The surface this binder covers is largely hydrophobic: an extended loop and two helices, edged with charged side chains. It belongs to a CopG-like ribbon-helix-helix domain-containing protein from Cyanophyceae.

Target sequence: MWDDPMELQEMADNERLSVLIPSDLKQEFETLCKVERRSMSAQVVLLIERAVEEAKKQGQIPSEQQTK

The starting design, a helical minibinder of 79 residues: SIEEEIKKLEKQEKELRKMVAGASDEIKFKYVEFAVLVRIAKAFLENAEKNGTSSDPIIQALINQANPDYGIIMEKLKS

Predicted complex (target, then binder):
Amino acid sequence: MWDDPMELQEMADNERLSVLIPSDLKQEFETLCKVERRSMSAQVVLLIERAVEEAKKQGQIPSEQQTK
Amino acid sequence: SIEEEIKKLEKQEKELRKMVAGASDEIKFKYVEFAVLVRIAKAFLENAEKNGTSSDPIIQALINQANPDYGIIMEKLKS
């Protein structure tokens, strides 16, 4: 049994963010990551980036793009 | 209200976990994406509480990403 199956340490590479994931969900997430050919940490980063991008489009988070 | 939204999503995740048993890979992968989004949002909330700061924009963004996934999964399960 891994020491902390409910915590995804890889998520906190940039900043310390402890994500507690049940082992059942972690295994299924790992399967999804294999299909997508990504690591679990890369997939989480992708999910966060997509959420942030959508928020920028809706004006919830400042976006630097736009007015040009 | 963010705490309430996350609690709602956690309840929905538990229900969906049971409902997607035996479902197609497409449905299961969408559920996994939803469930992980909920866990990430909760992690940001807990981190903000610990540090005495606010991550409301990112947490709300994660919630807004998860909410449509719930509807998509429910629609696919009905068909």

The binder lays its second helix across this surface, with its third helix alongside. All structures and binding effects described here are computed predictions rather than measurements. Each design mutates the current lead, which is the best binder so far.

## Design 1: A35V/N47A/L62F

Problem: Binder Ala35 rests on target Leu25, Asn47 grazes target Leu17, and Leu62 sits against target Ile48 and Ala51. How does A35V/N47A/L62F affect the bound state?

Solution: It is predicted to be greatly destabilised, and the starting design stays. No reliable bound arrangement emerges, so contacts cannot single out a cause.

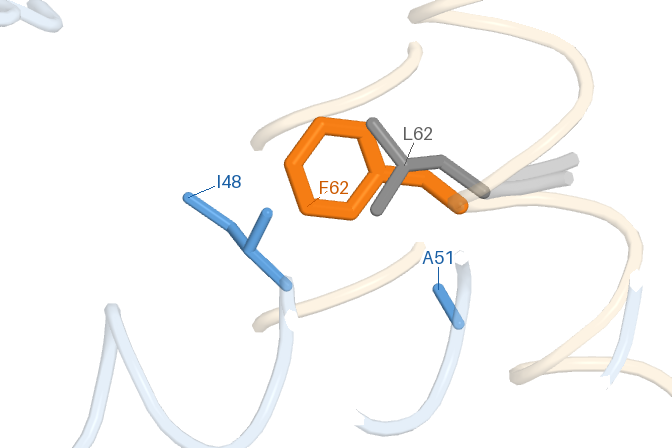
L62F beside target Ile48 and Ala51, with the old side chain gray, the new one orange and target residues blue. These views use one predicted model apiece and draw its polar contacts as dashes; only those that persist from model to model count as bonds in the text.

## Design 2: A43L

Problem: Ala43, in the binder's second helix, meets target loop residues Leu17 and Val19. Does A43L make the association less stable?

Solution: Yes, predicted stability falls, and alanine stays. Leucine touches only target Leu17. Binder Arg17 gains target Pro22, but Val36 loses target Leu25 and Ile40 loses target Leu47. The extra bulk probably disturbs the seating of the helix.

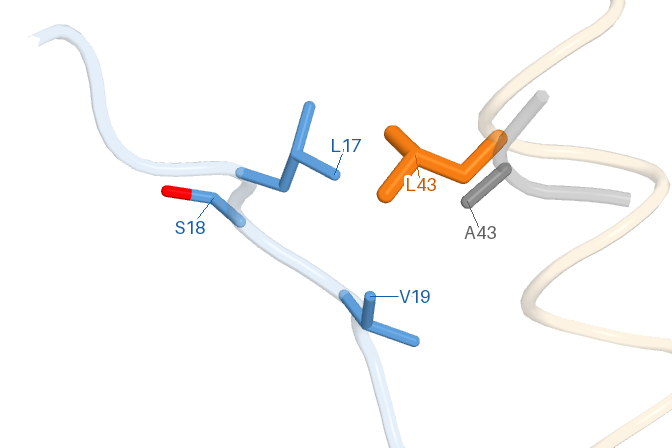
A43L with target Leu17, Ser18 and Val19.

## Design 3: Q65Y

Problem: Gln65, in the binder's third helix, touches target Ala51. How does Q65Y stack up against the current lead?

Solution: It is ahead on predicted binding and becomes the lead. Tyrosine spans target Arg50, Ala51 and Glu54. Its broad ring plausibly covers this helix well enough to outweigh the packing lost by binder Arg39 and Ala61.

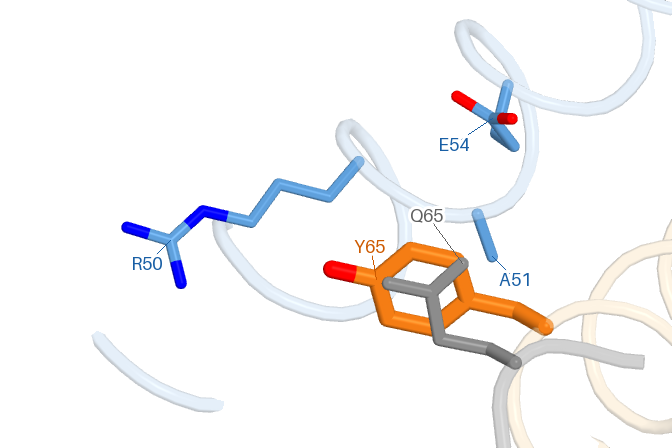
Q65Y with target Arg50, Ala51 and Glu54.

## Design 4: R17M/Y31F/L62K

Problem: Binder Arg17 and Tyr31 graze target Asp24 and Glu28 respectively, while Leu62 lies on target Ile48 and Ala51. Does R17M/Y31F/L62K tighten or loosen the modelled complex?

Solution: The modelled complex loosens greatly, and the design is dropped. Binder Met17 and Phe31 hold no lasting contact, and Lys62 only brushes target Ala51. A charge on a hydrophobic patch is a likely cause, though it is not tested alone.

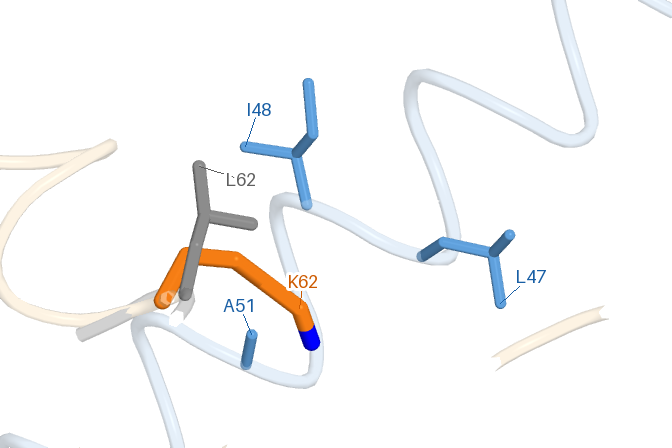
L62K with target Leu47, Ile48 and Ala51.

## Design 5: N47Q/P68K

Problem: Binder Asn47 skims target Arg16 and Leu17, and Pro68 in the binder's third helix has no steady partner. What does N47Q/P68K do to the bound state?

Solution: The model stabilises it, and both mutations carry forward. Binder Gln47 settles against target Leu17, Lys68 forms a salt bridge with target Glu54, and Arg17 gains one with target Glu28. Longer reach and complementary charge may both contribute.

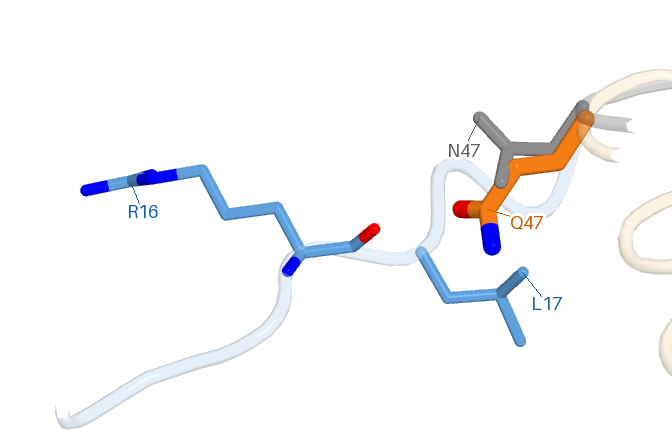
N47Q with target Arg16 and Leu17.

## Design 6: R39H

Problem: Binder Arg39 leans on Pro22 in the target's loop. Does R39H weaken the association?

Solution: No, predicted stability is about the same, and arginine stays. Histidine keeps that contact and adds a hydrogen bond to the backbone of target Leu20. Such a bond may merely replace one made with water.

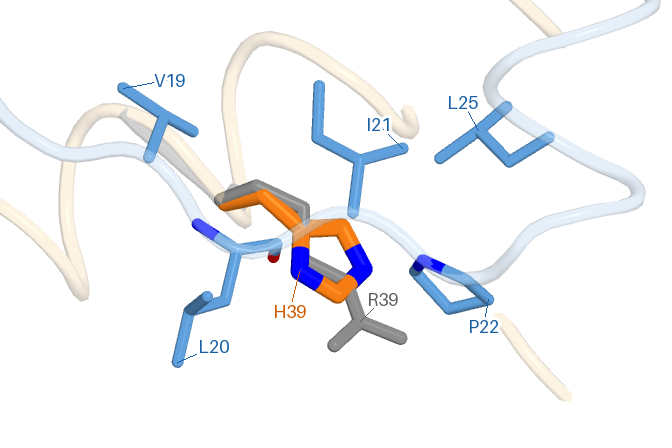
R39H with target Leu20, Pro22 and their neighbours.

## Design 7: V32A

Problem: Binder Val32 nestles among Glu28, Phe29 and Leu32 on a target helix. Where does V32A stand against the current lead?

Solution: It is far behind on predicted binding, so valine stays. Alanine no longer reaches target Leu32, binder Arg17 loses its bridge to target Glu28, and binder Ile40 leaves target Leu47. Valine's branched side chain appears to fill a hollow and steady the wider interface.

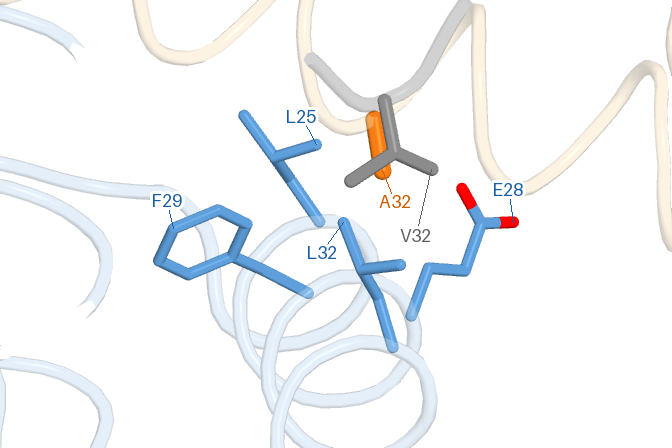
V32A with target Leu25, Glu28, Phe29 and Leu32.

## Design 8: K50A

Problem: Lys50, in the binder's second helix, makes no persistent target contact. Is the complex tighter or looser with K50A?

Solution: Neither; computed binding is essentially unchanged, and the lead stands. Alanine also finds no partner, which probably explains the indifference.

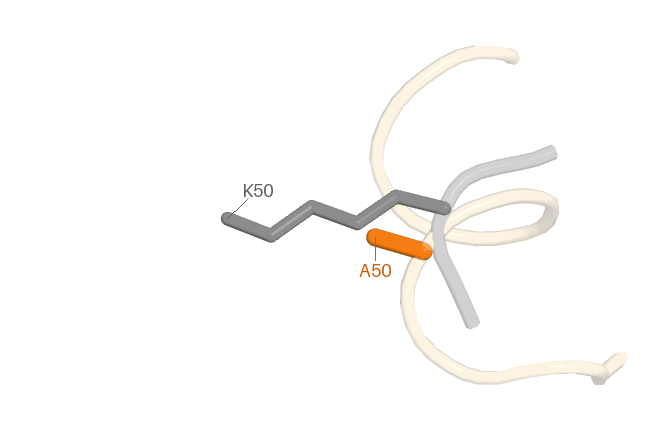
K50A, with no target residue near enough to draw.

## Design 9: D56S

Problem: Asp56, in the binder's third helix, has no regular partner on the target. How would you characterise the impact of D56S?

Solution: The predicted bound state is about as stable as before, and aspartate stays. Serine likewise sits clear of the target, suggesting that this charge contributes little.

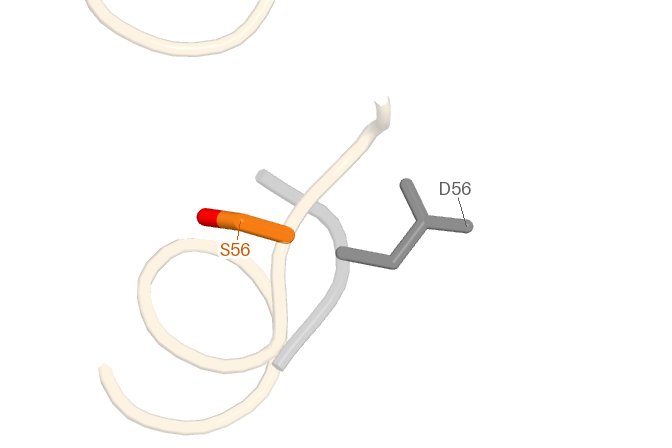
D56S, with no target residue in drawing range.

## Design 10: V32N/R39F/K68H

Problem: Binder Val32 contacts target Glu28, Phe29 and Leu32; binder Arg39 meets target Pro22; and Lys68 pairs with target Glu54. Does V32N/R39F/K68H make the association less stable?

Solution: Yes, far less in the model, and it is discarded. Binder Phe39 spreads over target Trp2, Ile21, Pro22 and Leu25, but binder Asn32 puts a polar amide against target Phe29 and Leu32. The bridges to target Glu54 and Glu28 vanish, and the binder's own Phe29 loses target Thr31 and Val35. These costs seemingly outweigh the new aromatic packing.

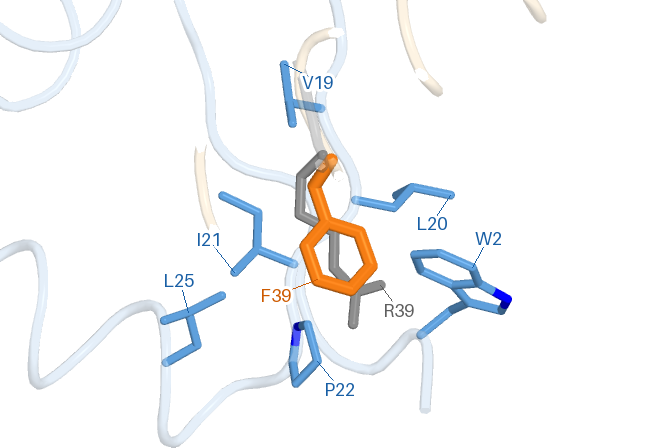
R39F with target residues including Trp2, Ile21, Pro22 and Leu25.

## Design 11: K42R/E49Q

Problem: Neither Lys42 nor Glu49 in the binder's second helix steadily touches the target. How does K42R/E49Q compare with the current lead?

Solution: It is roughly level on predicted binding and is not kept. The replacements also miss the target, so presumably little changes at the interface.

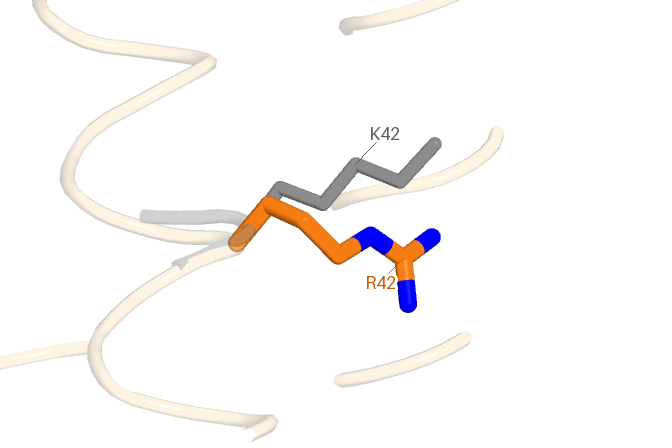
K42R, with no target residue close enough to show.

## Design 12: F44M

Problem: Binder Phe44 contacts target Leu17 and Ile48. Does F44M tighten or loosen the complex?

Solution: Neither, according to the model, and phenylalanine stays. Methionine retains only target Leu17, and binder Leu62 loses target Ala51. A new hydrogen bond from binder Gln47 to the backbone of target Arg16 may compensate.

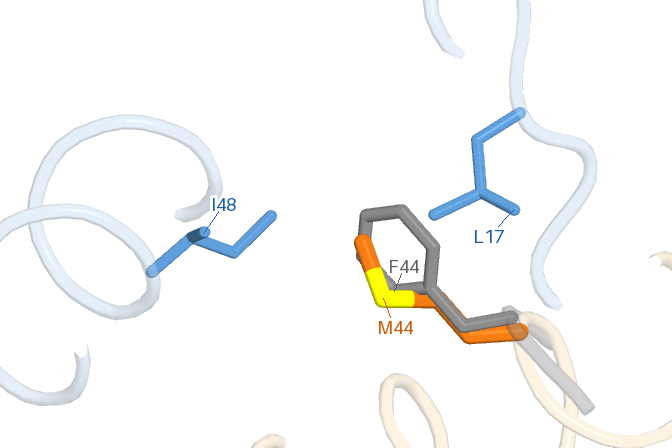
F44M with target Leu17 and Ile48.

## Design 13: R17H/I40L/F44W

Problem: Binder Arg17 bridges to target Asp24 and Glu28; binder Ile40 sits on target Val44, Leu47 and Ile48; and binder Phe44 meets target Leu17 and Ile48. How does the bound state respond to R17H/I40L/F44W?

Solution: It is predicted to be destabilised, so the lead stands. Tryptophan keeps phenylalanine's partners, but histidine only grazes target Asp24, and leucine retains just target Val44. Lost charge pairing and altered branching are plausible causes, though tryptophan's bulk could also matter.

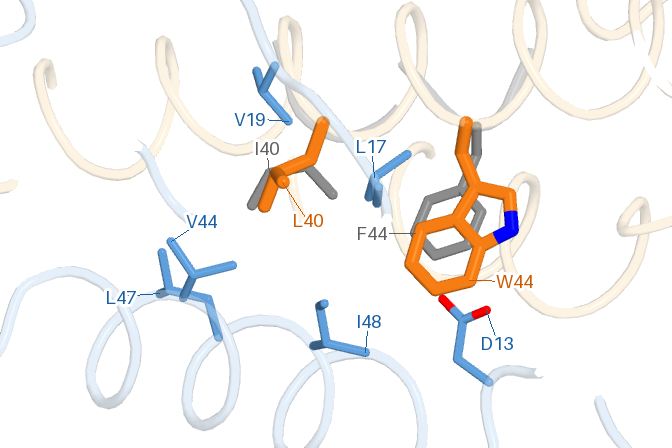
I40L/F44W with target residues including Leu17, Val44, Leu47 and Ile48.

## Design 14: Y31F/V36M/P57L

Problem: Binder Tyr31 brushes target Glu28, Val36 touches target Leu25, Phe29 and Leu47, and binder Pro57 rests on target Ile61. Does Y31F/V36M/P57L weaken the association?

Solution: No, predicted stability rises, and all three mutations carry forward. Binder Phe31 and Leu57 keep the same partners, while Met36 trades target Leu47 for target Ile21. Flexible methionine may fit this hydrophobic patch better, but its share cannot be separated from the others.

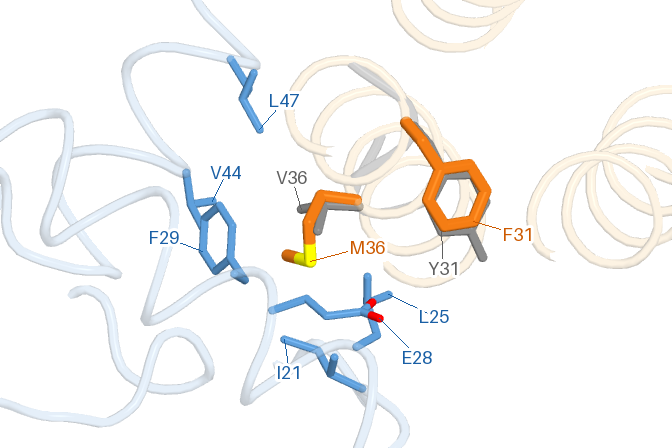
Y31F/V36M with target residues including Ile21, Leu25, Glu28 and Phe29.

## Design 15: K8R/L45A/S54D

Problem: Binder Lys8 (first helix), Leu45 (second helix) and Ser54 (a loop) lack steady target contacts. How does K8R/L45A/S54D stack up against the current lead?

Solution: Predicted binding is about level, and the lead is unchanged. None of the new side chains engages the target, which likely accounts for the result.

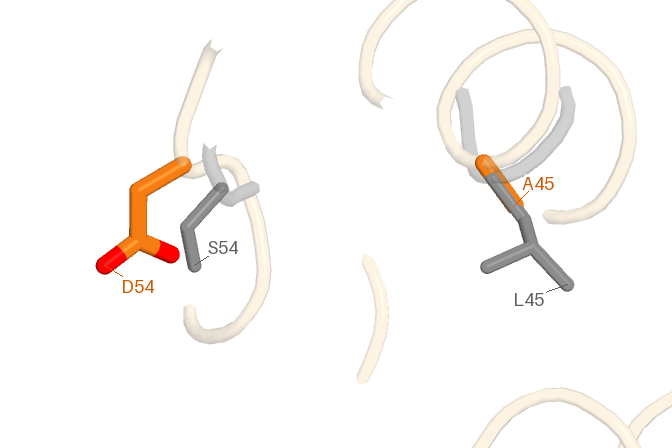
L45A/S54D, with no target residue near enough to appear.

## Design 16: M36Q/I58V

Problem: Binder Met36 lies against target Ile21, Leu25 and Phe29, while binder Ile58 skims target Ile48 and Val52. Does M36Q/I58V tighten or loosen the complex?

Solution: It greatly loosens the modelled complex and is dropped. Glutamine touches target Phe29 and Leu47 but loses target Ile21 and Leu25, and valine only grazes target Val52. A polar amide in an oily patch is the likelier cause, although neither mutation is tested alone.

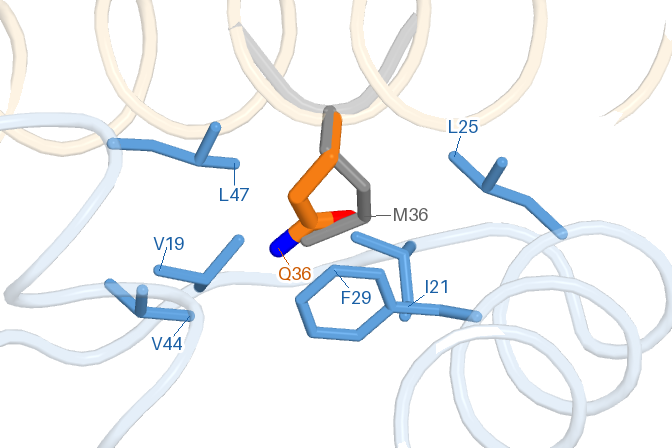
M36Q with target residues including Ile21, Leu25, Phe29 and Leu47.

## What the target wants

The best design is Design 14, which carries Y31F/V36M/N47Q/P57L/Q65Y/P68K and is predicted to bind far better than the start.

Its sequence: SIEEEIKKLEKQEKELRKMVAGASDEIKFKFVEFAMLVRIAKAFLEQAEKNGTSSDLIIQALINYANKDYGIIMEKLKS

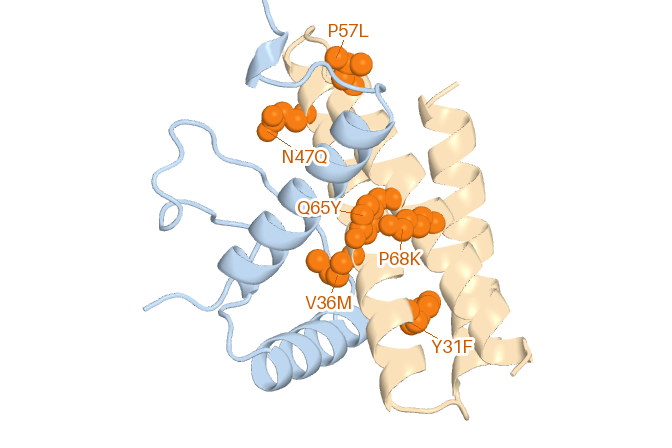
The whole final complex, with the target pale blue, the binder pale orange and side chains that differ from the start as orange spheres.

The predictions favor a hydrophobic face on the binder's second helix, built from Phe29, Val32, Met36, Ile40, Ala43 and Phe44 and supported by Leu62 on the third. Single mutations show that size matters locally: valine outperforms alanine at binder position 32, alanine outperforms leucine at 43, and 44 accepts either phenylalanine or methionine.

Around this core, the predictions favor tyrosine at binder position 65, lying across target Arg50, Ala51 and Glu54. Complementary charges also feature in the best model: binder Arg17 pairs with target Asp24 and Glu28, binder Glu33 with target Arg50, and binder Lys68 with target Glu54.

Designs with polar or charged residues at binder positions 32, 36 or 62 are predicted to bind much worse, so these are best avoided, although that evidence comes from combined mutations. Changes at positions that stay out of contact with the target make little predicted difference.